Researcher: The starting design is a 64-residue minibinder against an HK97 gp10 family phage protein from Alphaproteobacteria.

Target: MAMGFTDAVAKFARDAEQAETDVLHHALRGLDQAIVDKTPVVTGNLRNSRTVSTLGPPTIDWKVKKFRDPDDAINNAVAGVELGQTTWLGFRAPYAHKIEPERGMLRLAAQRWQQIVADAVRAVRGGR

Starting binder: MKKLSKKDRKALKKVLKKLIKYSKYTGAGASFEDILDFLYEILSGYFEDISKEEIEEIIEEVIK

Co-folded model of the target and the binder:
Amino acid sequence: MAMGFTDAVAKFARDAEQAETDVLHHALRGLDQAIVDKTPVVTGNLRNSRTVSTLGPPTIDWKVKKFRDPDDAINNAVAGVELGQTTWLGFRAPYAHKIEPERGMLRLAAQRWQQIVADAVRAVRGGR
Amino acid sequence: MKKLSKKDRKALKKVLKKLIKYSKYTGAGASFEDILDFLYEILSGYFEDISKEEIEEIIEEVIK
Repeated sequence: MAMGFTDAVAKFARDAEQAETDVLHHALRGLDQAIVDKTPVVTGNLRNSRTVSTLGPPTIDWKVKKFRDPDDAINNAVAGVELGQTTWLGFRAPYAHKIEPERGMLRLAAQRWQQIVADAVRAVRGGR
Repeated sequence: MKKLSKKDRKALKKVLKKLIKYSKYTGAGASFEDILDFLYEILSGYFEDISKEEIEEIIEEVIK
């Protein structure tokens, strides 16, 4: 421990902010998985319409008839989320609003947020 | 084990307040406590000359 106190505080701040960011990203991926778990899979199109946004609530994409696998786009979006930034998860398929009241794909996933974060903390602590 | 100077304690509290603010936005309730435990573990690794008791006091002052 040859560092001075000021340098130690600065290093702690950077490492702690990275750790909190890692927890957030892990938790967002866990939330997406919880949404997947509640999403009915008939053709997979509703599930494929999942999205993560930091620019506002997801909007329905009326022009897209068949959605491609969103996982890479979601992973990239999650990796870009910063601490304190509002993040929206949702569906781009038009009929999602008809399914959500019965299935609770977003609502039930959101109710699990505290447990999802706790799991993320354990995963980040265990992997460090 | 030695106590932090008043200046150094204030500097550490300022950083901890910021980190705990972000923890509240990320987690709530029990998940918040898990994040605090993780921050305590990291902090203890950086300041070996400071007692665990003083570190806990500083964290508790910030949490309120």

How does it sit?

Modeller: All structures and outcomes here are computed, not measured. Two binder helices lie along the target helix bearing Phe5, Val9 and Phe12, with binder Leu12, Val15, Leu16, Leu19, Ile42 and Leu43 around Phe12. The second helix also meets target Val117, Val121 and Arg125.

Researcher: What about Thr26Val + Asp37Val + Ile42Val? Thr26 rests on target Leu24, Asp37 grazes Arg125, and Ile42 meets Phe12.

Modeller: A predicted loss, with no reliable pose. Shortening Ile42 may loosen the packing around target Phe12, though any of the replacements could contribute.

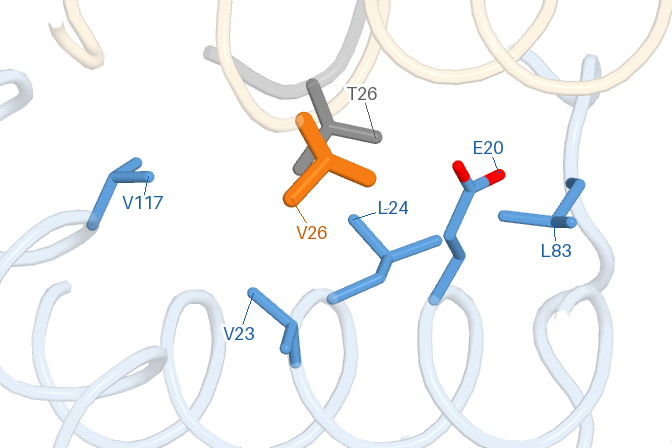
Thr26Val near target Val23, Leu24 and Leu83, with the old side chain gray, the new orange and target residues blue. Dashes in these pictures mark polar contacts in a single prediction; the text goes by what most predictions agree on, which may be fewer bonds.

Researcher: And Ala11Glu + Phe38Leu + Tyr46Asn? Ala11 has no steady contact, Phe38 spans target Ala19, Val121, Val124, Arg125 and Arg128, and Tyr46 touches Lys11, Phe12 and Asp15.

Modeller: This comes out far ahead in the prediction and becomes the current lead. Glu11 hydrogen-bonds to target Thr6, Leu38 rests on Arg125, and Asn46 hydrogen-bonds to Lys11 and Asp15. Shedding bulky rings may let the helix settle, but no replacement is isolated.

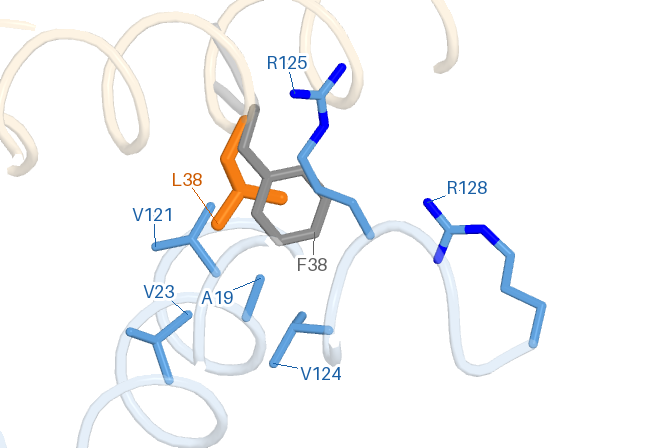
Phe38Leu beside target Ala19, Val121, Val124 and Arg125.

Researcher: Leu16Asp + Ala28Asn? Leu16 lies against target Phe12, while Ala28 has no lasting partner.

Modeller: The predicted loss is large, and the pose is uncertain. Burying a charge beside an aromatic ring is a plausible cause.

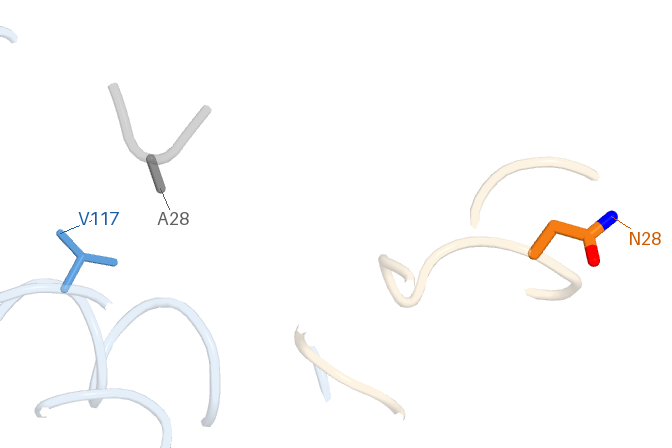
Ala28Asn near target Val117, with the variant laid onto the earlier pose.

Researcher: How about Glu11Gln + Gly27Asn + Glu41Thr? Glu11 touches target Phe5 and Thr6, Gly27 brushes Trp113, and Glu41 forms salt bridges with Arg125 and Arg128.

Modeller: The prediction is about level, so the current lead stays. Gln11 keeps the bond to target Thr6, Asn27 still brushes Trp113, and Thr41 hydrogen-bonds to Arg125. Neither glutamate's charge seems essential.

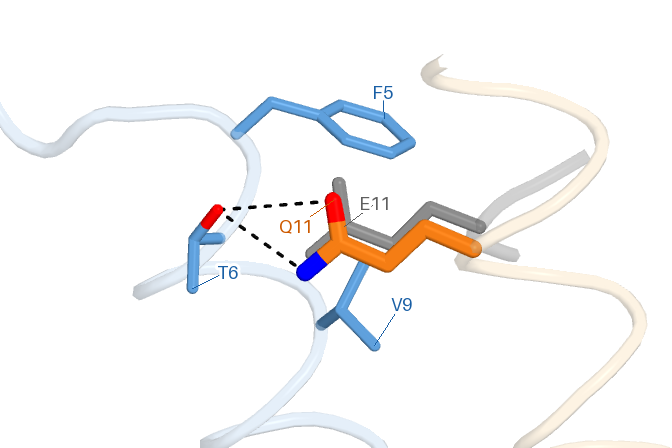
Glu11Gln with target Phe5, Thr6 and Val9.

Researcher: Thr26Ile + Ser31Ala? Thr26 now skims target Leu83 and Trp113, and Ser31 touches Val117 and bonds to Gln114's backbone.

Modeller: A predicted gain, and both carry forward. Ile26 makes a backbone hydrogen bond to target Trp113, Ala31 rests on Gln114, and both meet Val117. Nonpolar side chains probably suit that valine's surroundings.

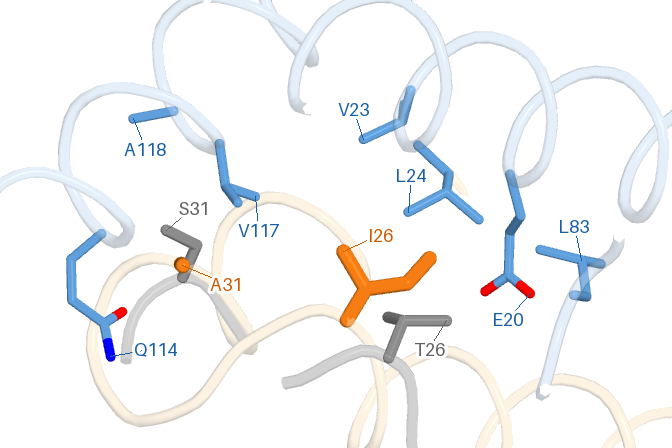
Thr26Ile + Ser31Ala near target Leu83, Gln114 and Val117.

Researcher: Consider Val15Phe + Ala30Tyr + Asn46Lys. Val15 sits among target Val9, Phe12 and Ala13, Ala30 grazes Gln114, and Asn46 bonds to Lys11 and Asp15.

Modeller: It comes out far behind in the prediction, without a dependable pose. Phenylalanine may overfill the valine's space, and target Lys11 could repel the new lysine.

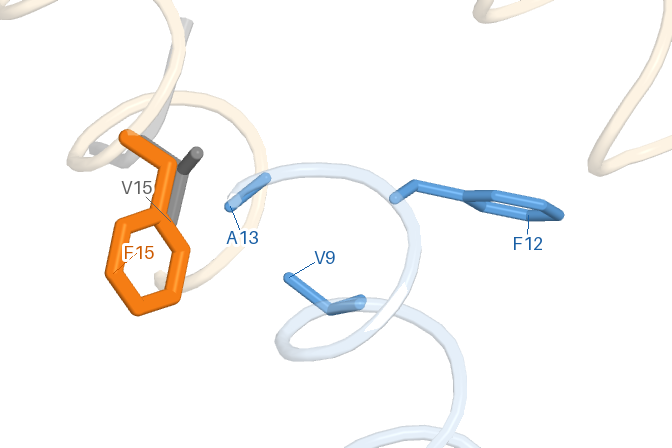
Val15Phe among target Val9, Phe12 and Ala13.

Researcher: Glu11Asp + Ala28Lys + Phe47Ser? Glu11 bonds to target Thr6, Ala28 brushes Gln114, and Phe47 covers Phe5, Ala8, Val9 and Phe12.

Modeller: That gives a predicted loss. Lys28 gains a backbone hydrogen bond to target Gln114, but Asp11 only skims Val9, and Ser47 only Ala8. Uncovering the hydrophobic patch is the likeliest cost.

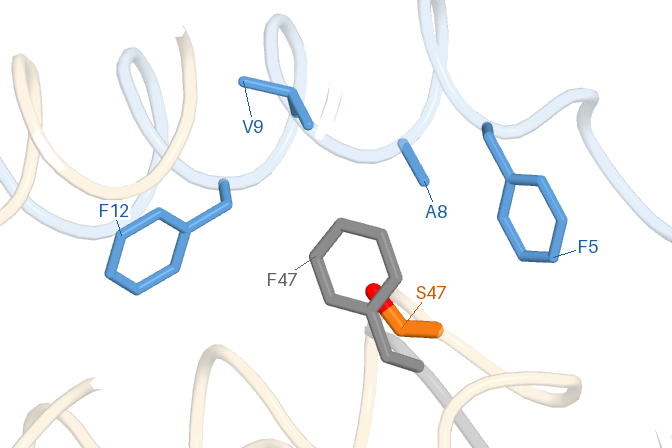
Phe47Ser with target Phe5, Ala8, Val9 and Phe12.

Researcher: What of Leu19Ile + Leu43Glu? Both leucines touch target Phe12, and Leu19 also reaches Ala16 and Glu17.

Modeller: A large predicted loss, with no trustworthy placement. Glutamate likely suits this nonpolar cluster poorly, and isoleucine's different branching may matter too.

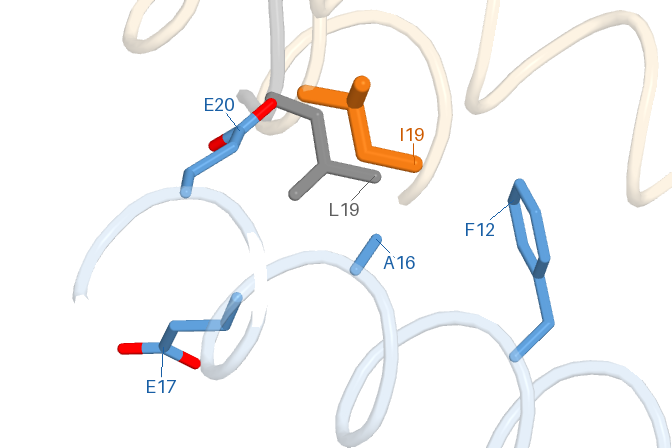
Leu19Ile beside target Phe12, Ala16, Glu17 and Glu20.

Researcher: And Ser23Asp + Leu43Ala? Ser23 hydrogen-bonds to target Glu20, and Leu43 adjoins Phe12.

Modeller: The pair comes out behind in the prediction. Ala43 still reaches target Phe12, but Asp23 sits near Glu20, and binder Tyr25 loses Gln85 and Thr86. Repulsion between the acids and thinner packing may both contribute.

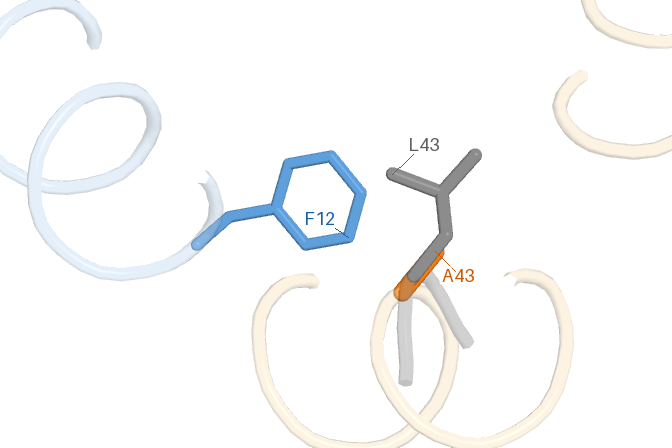
Leu43Ala next to target Phe12.

Researcher: Leu38Met + Ile42Phe? Leu38 lightly touches target Ala19, Val23, Val121, Val124 and Arg125, while Ile42 meets Phe12 and Ala16.

Modeller: Here the predicted loss is large. The pose shifts, putting Met38 on target Ala16, Ala19 and Glu20, and Phe42 on Phe5, Ala8, Val9 and Phe12. The ring may be too big for the original arrangement.

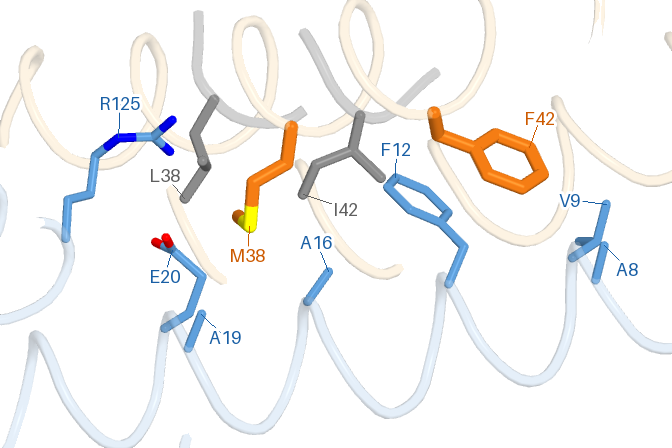
Leu38Met + Ile42Phe near target Val9, Phe12, Ala16 and Ala19, with the old binder laid onto the new pose.

Researcher: How does Leu19Tyr + Leu39Met + Leu43Lys fare? Leu19 and Leu43 flank target Phe12, and Leu39 leans on Glu20.

Modeller: It falls far behind in the prediction, and no convincing pose emerges. Added bulk and a positive charge probably disrupt the cluster around target Phe12.

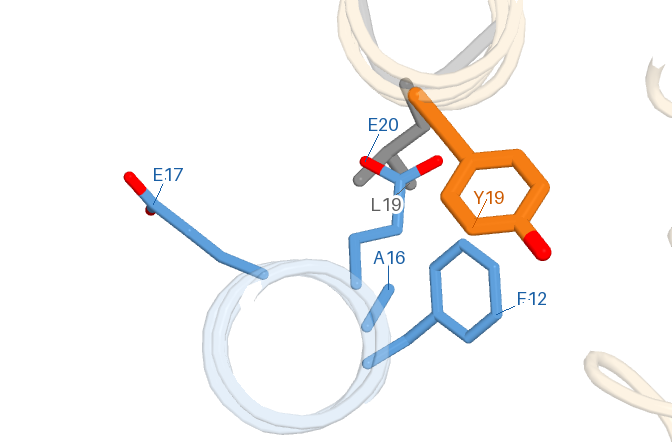
Leu19Tyr with target Phe12, Ala16, Glu17 and Glu20.

Researcher: Glu11Gln + Tyr22Trp + Leu38Pro? Glu11 meets target Phe5 and Thr6, Tyr22 lies on Leu83 and Gly84, and Leu38 grazes Arg125 and its neighbours.

Modeller: This brings a large predicted loss. Gln11 still bonds to target Thr6 and Trp22 keeps Leu83 and Gly84, but the pose moves and Pro38 merely brushes Phe12. Proline likely distorts the binder's second helix.

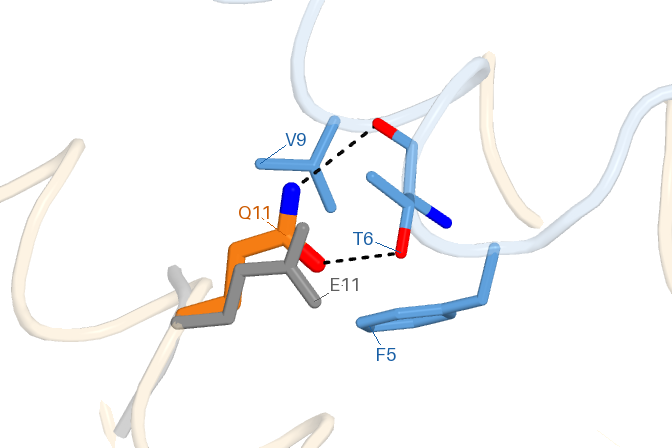
Glu11Gln beside target Phe5, Thr6 and Val9.

Researcher: What about Ala28Pro + Leu38Ser + Leu43Val? Ala28 skims target Gln114, Leu38 skims the Val121 region, and Leu43 contacts Phe12.

Modeller: The candidate comes out far behind in the prediction. None of the new residues holds a steady contact, and binder Ile35 and Leu39 lose target Glu20. Smaller side chains that favor helices less may undermine this face.

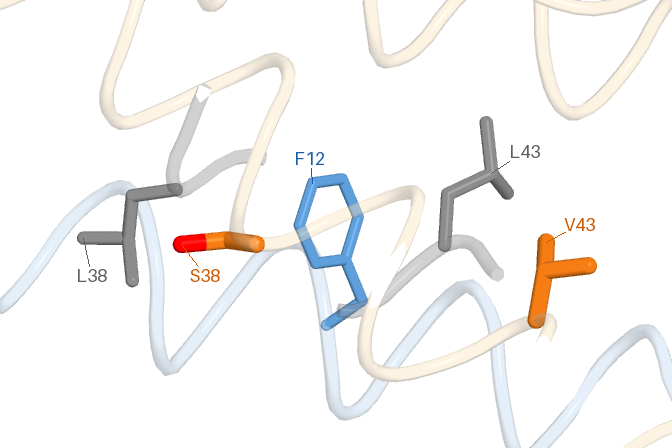
Leu38Ser + Leu43Val near target Phe12, with the old binder laid onto the new pose.

Researcher: Glu11Gly + Ile35Leu + Glu41Lys? Glu11 bonds to target Thr6, Ile35 touches Glu20 and Val117, and Glu41 pairs with Arg125.

Modeller: Essentially a predicted tie, leaving the current lead in place. Gly11 loses contact, and Leu35 moves to target Val23 and Val121. Lys41 sits near the like-charged Arg125, but binder Asp37 takes over the salt bridge, perhaps compensating. Glu11's contacts look dispensable.

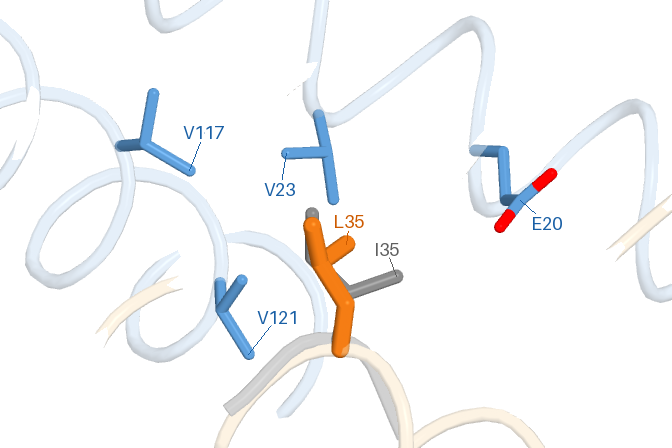
Ile35Leu among target Glu20, Val23, Val117 and Val121.

Researcher: And Ala31Ile + Asn46Asp + Phe47Trp? Ala31 meets target Gln114 and Val117, Asn46 bonds to Lys11 and Asp15, and Phe47 covers the patch from Phe5 to Phe12.

Modeller: The result is a large predicted loss. Ile31 retains only target Val117, and Trp47 only Phe5 and Val9. Asp46 pairs with Lys11 but approaches Asp15. Oppositely charged neighbours may favor a neutral partner, and the larger side chains may fit poorly.

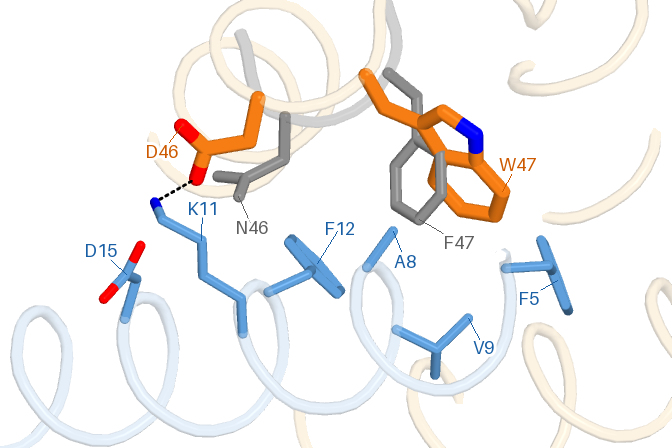
Asn46Asp + Phe47Trp with target Phe5, Val9, Lys11, Phe12 and Asp15.

Researcher: Gly27Ala + Ala28Ser + Gly45Glu? Neither glycine has a steady contact, and Ala28 brushes target Gln114.

Modeller: These come out ahead in the prediction and are kept. Ala27 rests on target Val117, Ser28 hydrogen-bonds to Gln114, and Glu45 forms a salt bridge with Arg128, although binder Tyr25 loses its bonds to Gln85 and Thr86. The new contacts may help, as may replacing flexible glycines.

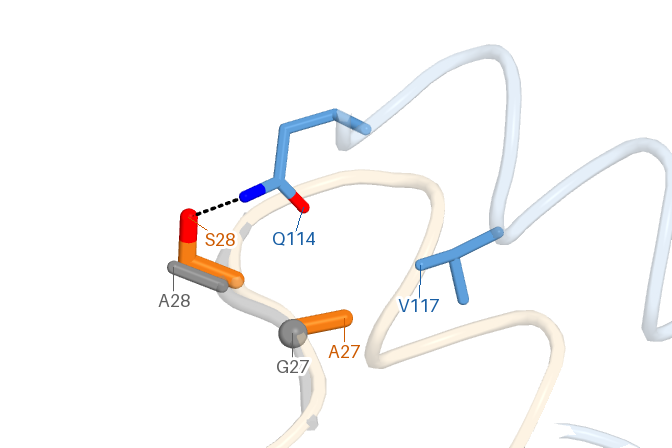
Gly27Ala + Ala28Ser beside target Gln114 and Val117.

Researcher: Which design is best overall?

Modeller: That one, far ahead of the start in the prediction and with a confidently modelled interface. It carries Ala11Glu + Thr26Ile + Gly27Ala + Ala28Ser + Ser31Ala + Phe38Leu + Gly45Glu + Tyr46Asn.

Final binder: MKKLSKKDRKELKKVLKKLIKYSKYIASGAAFEDILDLLYEILSENFEDISKEEIEEIIEEVIK

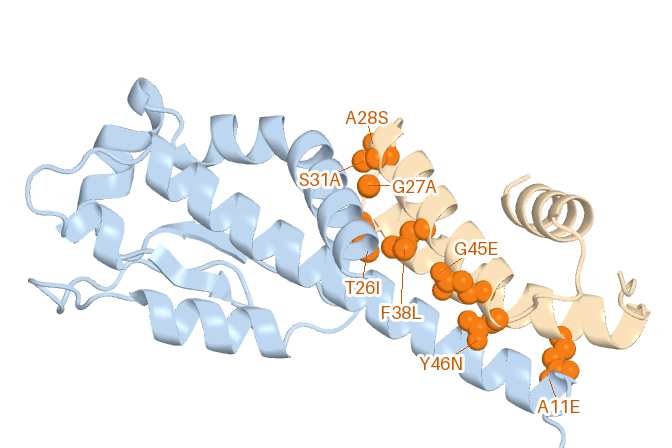
The whole final complex, with the target pale blue, the binder pale orange and side chains differing from the start as orange spheres.

Researcher: So what does this target want?

Modeller: Replacements came in groups, so individual preferences are inferred. The predictions favor a snug hydrophobic cluster around target Phe12, from binder Leu12, Val15, Leu16, Leu19, Ile42 and Leu43, with Phe47 extending it to Phe5. They also favor leucine at binder position 38, and nonpolar Ile26, Ala27 and Ala31 against target Val117.

Polar partners suit the edges: binder Ser23 for target Glu20, Ser28 for Gln114, Glu45 for Arg128, and neutral Asn46 for Lys11 and Asp15. Binder positions 11 and 41 appear tolerant. The predictions disfavor charges or size changes in the cluster, acids facing target Asp15 or Glu20, and proline within the binder's second helix.